Q: The target is a bacterial SnoaL-like domain-containing protein: MTIEELAKRVQALEDIEAIKQLKATYSEVCDDNYNPKRMLEIFTEDAVWDGGERFGKHTGHKELKEFFTNVGKGLVFGAHFFLQPRVTLTGPTTAKANWYLWQTSTMANGKGVWICGLEDDEYRKGKDGKWRISHMKLTLFYASSYEDGWHKSKWSGLE

The starting minibinder is: MEEVEGDDARRRLAALKASLDEKNSSGKAADAVAFFLYMARIRLKMSGSVPLSSLSKLARMIRRL

The two are predicted to dock like this:
């Protein structure tokens, strides 16, 4: 194995690890009341956050700032767990990944909520060498109240 | 389930926002109302309609502030 071949393998592993660390940072920012300033630091300027019909599609820093500000008013406690990472480098500066989301939250009205879904992500590496989220699609499996759970009512936490 | 569509839904949500602002409330109950109002605007943007029950619930929540 040449030094050049070894360097490429190490760089690929470092990029995959950086993306995993970035997703963990995203989880921490979600649990920091969805802090919009911190969110904008980890999303590209043209990024899309796509939460489907229930959370809507938000494009660019202006819409993302508005979205995370409003979610932070409604979800006053959160513990976001992103599980079972699958990261694929699609180029020197591009990647795709997916994660299961499992989340417990308290709403501002005191209601407890379980949220579960799949996040399909795209990432870009900037000129500054930092990876950022360029596209995030959340597919919800359920968003249930603590009282009913997913087996009784899949969407009672958002109603 | 009865749905309110288009410009009618938009006007009703705007009226609810104005009512919330008039209350000039702060705290967790007001934040919850603001959040649900925001989510209703998202539902309207994504689906073109909002359930009548959602609008009624928001009105009741605002009255209790």

A: Every structure and binding change discussed here is a computational prediction, not an observation.

Q: Does the K28L, F36E design retain less affinity than the start?

A: Yes, far less is predicted. The binder's Lys28 only grazed the target's Ala108, while Phe36 packed against the target's Met107. No reliable pose emerges, perhaps because glutamate puts a charge against that nonpolar side chain.

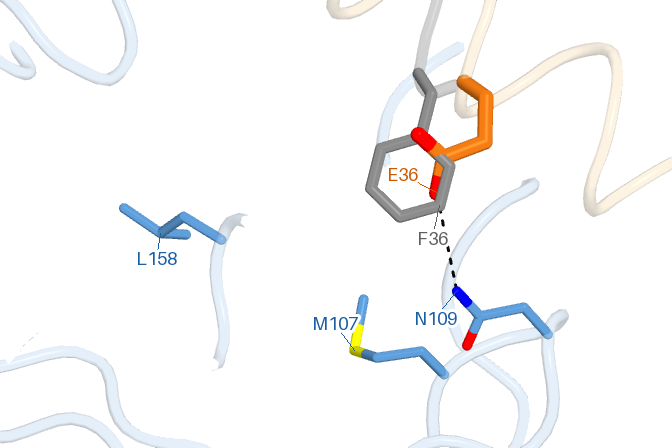
F36E near the target's Met107 and Leu158, with the old side chain gray, the new one orange and target residues blue. Dashes in these pictures mark polar contacts in a single prediction; the description keeps to bonds found in a majority of the models.

Q: What happens to binding with D31P, A32M and F35A?

A: Predicted binding gets much weaker, with no dependable pose. Phe35 covered the target's Val71, Gly74 and Met107, which alanine probably cannot do. Methionine may also crowd Ala32's spot against the target's Ala108 and Asn109, and proline can disrupt a helix.

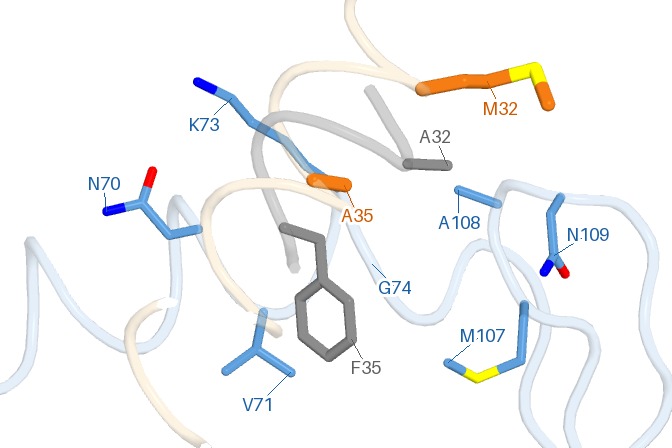
F35A and A32M near the target's Val71, Met107 and Ala108.

Q: Do D31Q and F36W strengthen or weaken the complex?

A: They are predicted to weaken it. Gln31 stays peripheral, Trp36 adds the target's Leu158, and Lys45 gains a salt bridge to the target's Glu63. But Ile42 leaves the target's Phe55 and Ser47 loses its hydrogen bond to the target's Glu53, suggesting the binding helix shifts.

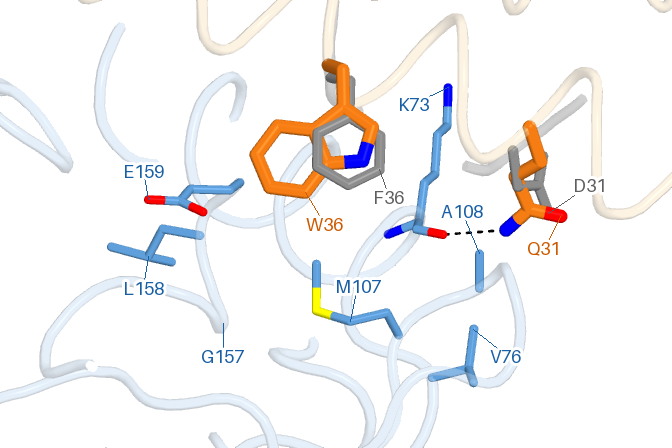
F36W and D31Q near the target's Lys73, Met107 and Leu158.

Q: Which way do D31N, A32P and F35H shift affinity?

A: Sharply downward, by prediction, and the pose becomes uncertain. Proline may distort the helix where Ala32 met the target, and histidine is a more polar partner than Phe35 for the target's Val71 and Met107.

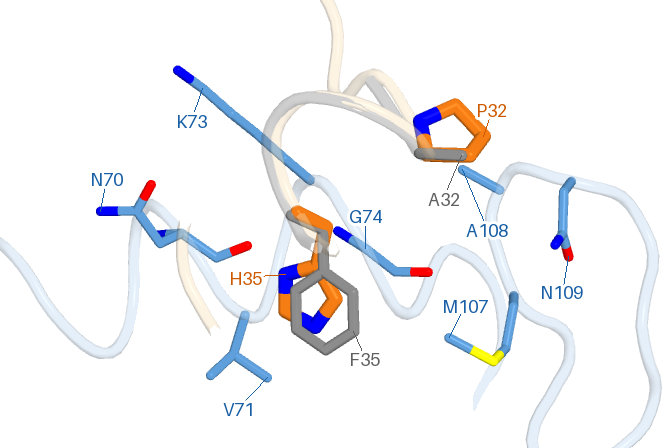
F35H and A32P, overlaid on the earlier pose, near the target's Val71, Met107 and Ala108.

Q: Are I42W and M46Y gain-of-affinity changes?

A: No, predicted affinity is about unchanged, so the start remains the running best. Trp42 keeps the target's His58 but trades Phe55 for Lys57. Tyr46 spreads beyond the target's Gly56 and hydrogen-bonds to its Lys137. This region apparently accepts bulk without rewarding it.

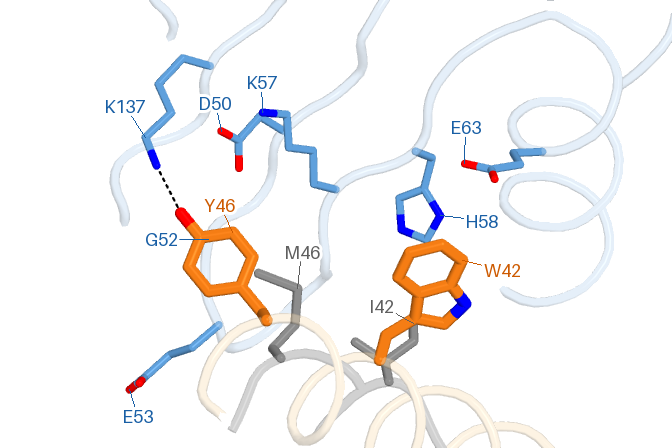
M46Y and I42W near the target's Lys57, His58 and Lys137.

Q: Is binding impaired by R43G and M46K?

A: Yes, the prediction is weaker binding and no trustworthy pose. Glycine removes Arg43's salt bridge to the target's Glu53 and tends to loosen helices, while lysine brings charge to where Met46 lay on the target's Gly56. Either could matter.

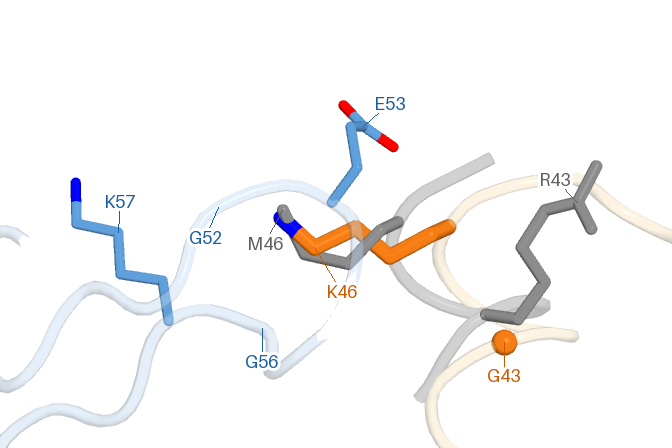
M46K and R43G near the target's Glu53 and Gly56.

Q: Does the K28I, I42M design hold less affinity than the running best?

A: Yes, it is expected to hold less. Ile28 now packs on the target's Ala108, but Met42 keeps only His58 of its two target partners, and Ala32 loses the target's Asn109. Those losses may outweigh the new packing.

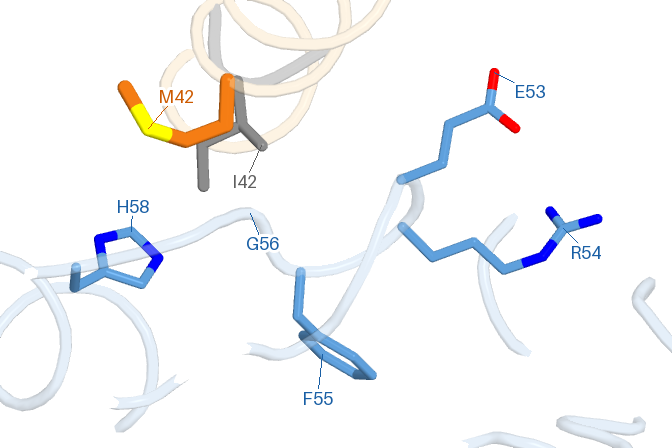
I42M near the target's Phe55 and His58.

Q: What if we go with F36N and I42Y?

A: Modelled binding weakens greatly, leaving no credible pose. Polar asparagine probably replaces Phe36 poorly against the target's Met107. Tyrosine's size alone is a less convincing explanation, since tryptophan was tolerated at 42 alongside M46Y.

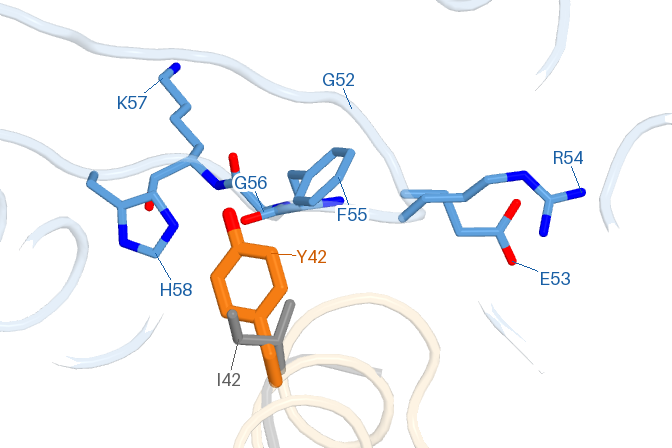
I42Y, overlaid on the earlier pose, near the target's Phe55 and His58.

Q: Do K28L and R41M make the complex stronger or weaker?

A: Much weaker in the prediction, with no settled pose. Lys28 hardly reached the target and Arg41 had no steady partner there, so the contacts don't explain this.

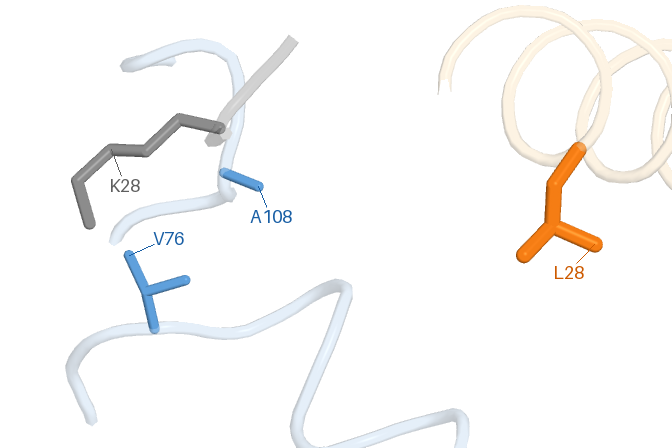
K28L, overlaid on the earlier pose, near the target's Val76 and Ala108.

Q: Predict how K28R and D31I shift affinity.

A: It likely drops steeply, and no reliable pose remains. Asp31 only brushed the target's Lys73 and Ala108. Aspartate near a helix's start can stabilize it, so the cost might lie within the binder.

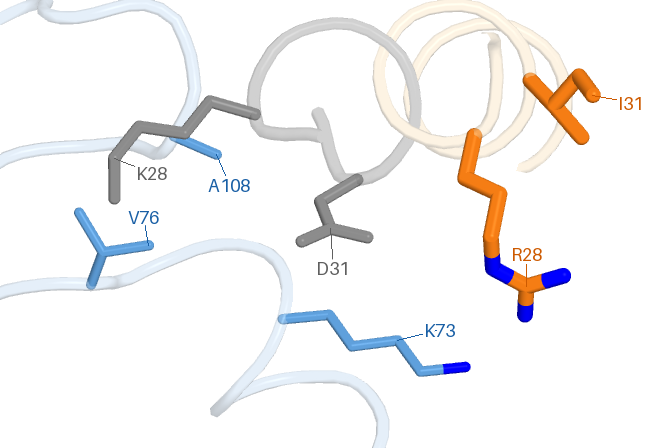
D31I and K28R, overlaid on the earlier pose, near the target's Lys73 and Ala108.

Q: Do D31W and A32H bring a gain in affinity?

A: No, they greatly reduce predicted affinity, and the pose is unresolved. Ala32 sat against the target's Ala108 and Asn109, where there may be little room for two new rings.

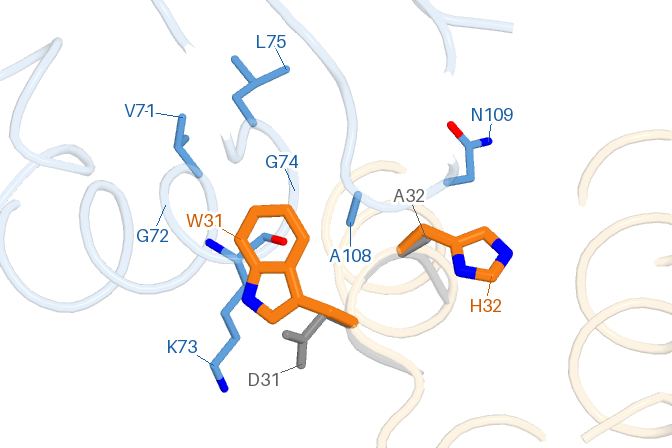
D31W and A32H, overlaid on the earlier pose, near the target's Lys73, Ala108 and Asn109.

Q: Do F36L, M39F and M46Q impair binding?

A: No, predicted binding is enhanced, making this the running best. Leu36 touches the target's Met107 and Leu158. Phe39 keeps the target's Phe55 and adds Phe67 and Val71, plausibly filling that hydrophobic patch better than methionine. Gln46 adds the target's Glu53 to Gly56. No single change can take the credit.

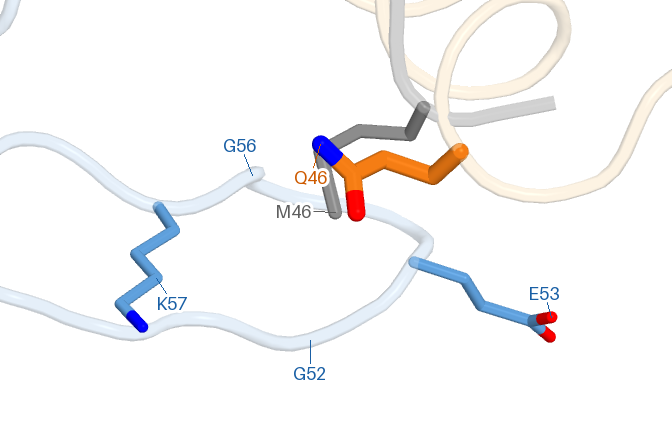
M46Q near the target's Glu53 and Gly56.

Q: Does adding R43Y, S54D and K57I leave less affinity?

A: Yes, far less is expected, with no dependable pose. In the running best, Arg43 forms a salt bridge with the target's Glu159, Ser54 packs on that glutamate, and Lys57 hydrogen-bonds to the target's Ser156 backbone. Removing both positive charges and adding a negative one probably suits this acidic spot badly.

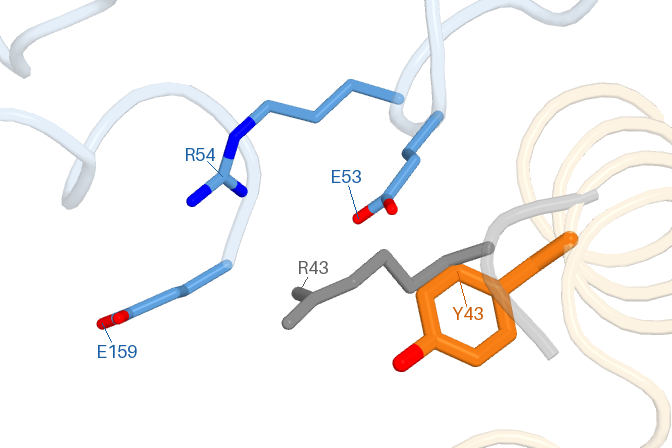
R43Y near the target's Glu53, Arg54 and Glu159.

Q: What happens with D31E and L36F?

A: Predicted binding gets much weaker. Glu31 grazes the same residues as aspartate. Phe36 reaches the target's Glu159, while Pro51 and Ser54 lose it and Lys57 loses its backbone hydrogen bond. The larger ring may displace the target's tail.

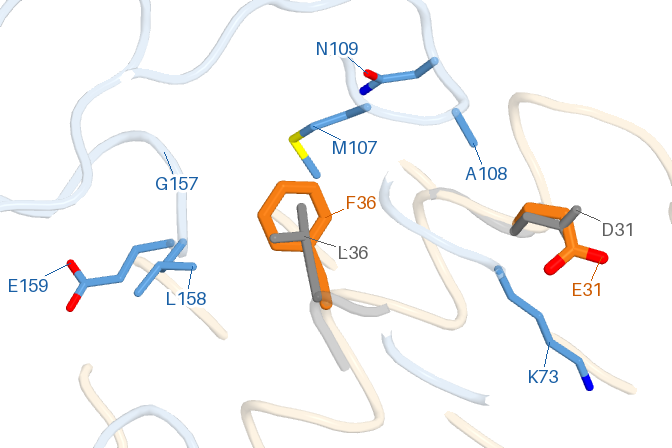
L36F and D31E near the target's Lys73, Leu158 and Glu159.

Q: Do K28R and F35W strengthen or weaken the complex?

A: They weaken it greatly in the model, which finds no convincing pose. Phe35 rested on the target's Val71, Gly74, Leu75 and Met107, where tryptophan may be too big. However, K28R also appeared in an earlier poor design.

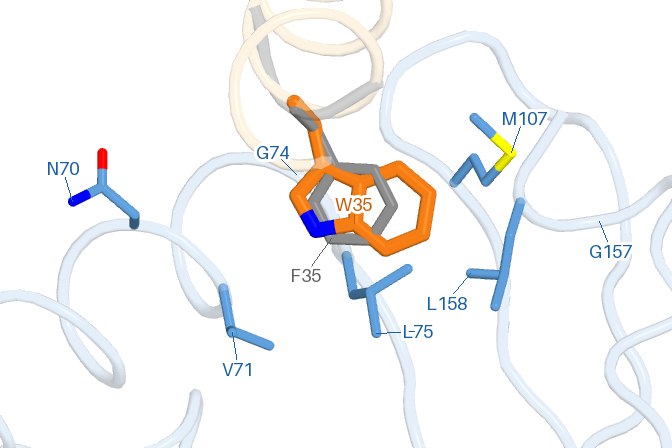
F35W near the target's Val71, Gly74, Leu75 and Met107.

Q: In which direction do E3M and F35L move affinity?

A: Likely upward, and both join the running best. Neither residue at position 3 steadily contacts the target. Leu35 keeps only the target's Gly74 and Leu75, while Tyr38 replaces Phe39 against the target's Phe67. A smaller hydrophobe may seat the helix better, though the contacts don't establish that.

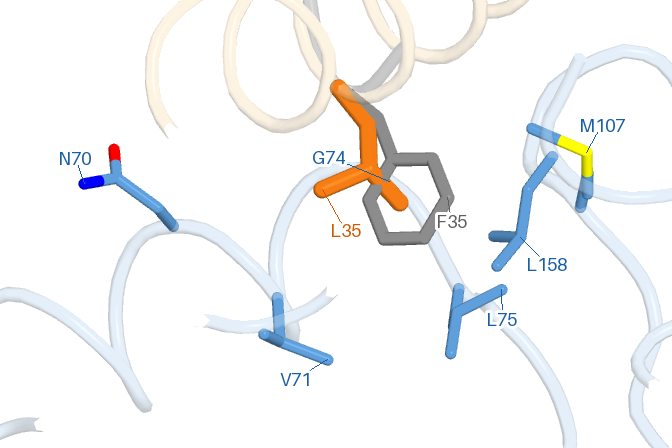
F35L near the target's Gly74 and Leu75.

Q: Are K28L, L35F and S47Q gain-of-affinity changes?

A: No, predicted affinity falls sharply and the pose is uncertain. Lys28 had packed on the target's Ala108, and Ser47 barely reached its Glu53. Undoing Leu35 may hurt, but K28L has also accompanied a large loss each time.

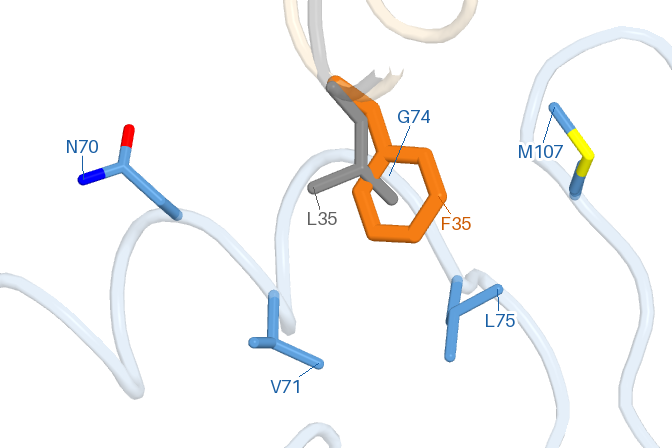
L35F near the target's Val71, Gly74 and Leu75.

Q: Is binding impaired by S47Q and S56E?

A: No, it is predicted to improve, and both are kept. The longer Gln47 packs on the target's Glu53, while Glu56 has no steady contact. Leu35 gains the target's Val71, and Gln46 swaps its packing for a hydrogen bond to the target's Lys57 backbone. S47Q therefore seems unlikely to explain the previous design's loss.

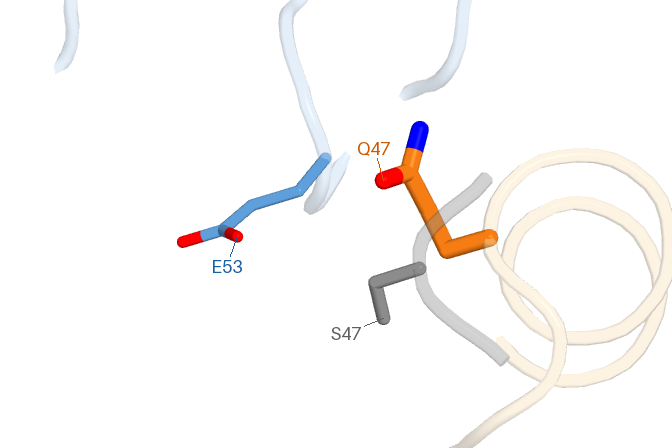
S47Q near the target's Glu53.

Q: Which design is best overall?

A: That last one, carrying E3M, F35L, F36L, M39F, M46Q, S47Q and S56E. It has a confidently modelled interface and is predicted to bind far better than the start: MEMVEGDDARRRLAALKASLDEKNSSGKAADAVALLLYFARIRLKQQGSVPLSSLEKLARMIRRL

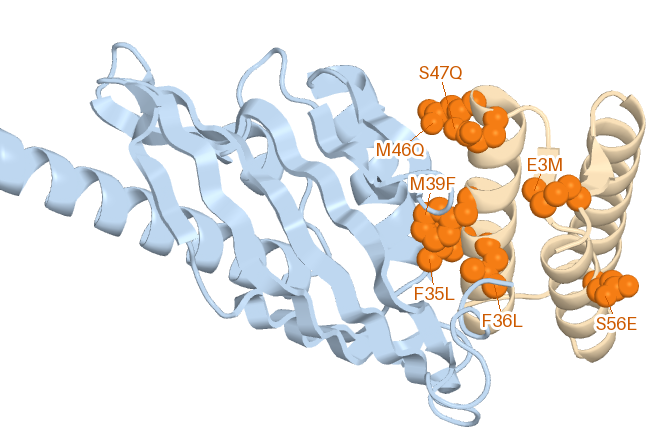
The final complex, with the target pale blue, the binder pale orange and side chains that differ from the start as orange spheres.

Q: What does this target want from a binder?

A: The predictions favor a helix with a closely fitted hydrophobic face: small Ala32 against the target's Ala108 and Asn109, Leu35 on its Val71, Gly74 and Leu75, and Leu36 on its Met107 and Leu158. Aromatic Tyr38 covers the target's Phe67 and Asn70, Phe39 its Phe55 and Val71, and Ile42 rests on its His58.

Further along, they favor polar reach: Gln46 to the target's Lys57 backbone, Gln47 to its Glu53, and positive Arg43 and Lys57 near its Glu53 and acidic tail.

They disfavor polar residues or tryptophan at 35 and 36, bulk at 32, proline in the binding helix, and loss of those positive charges. Every design altering Lys28 or Asp31 also fared worse, despite their light contacts. All changes came in groups, so each single-position preference remains an inference.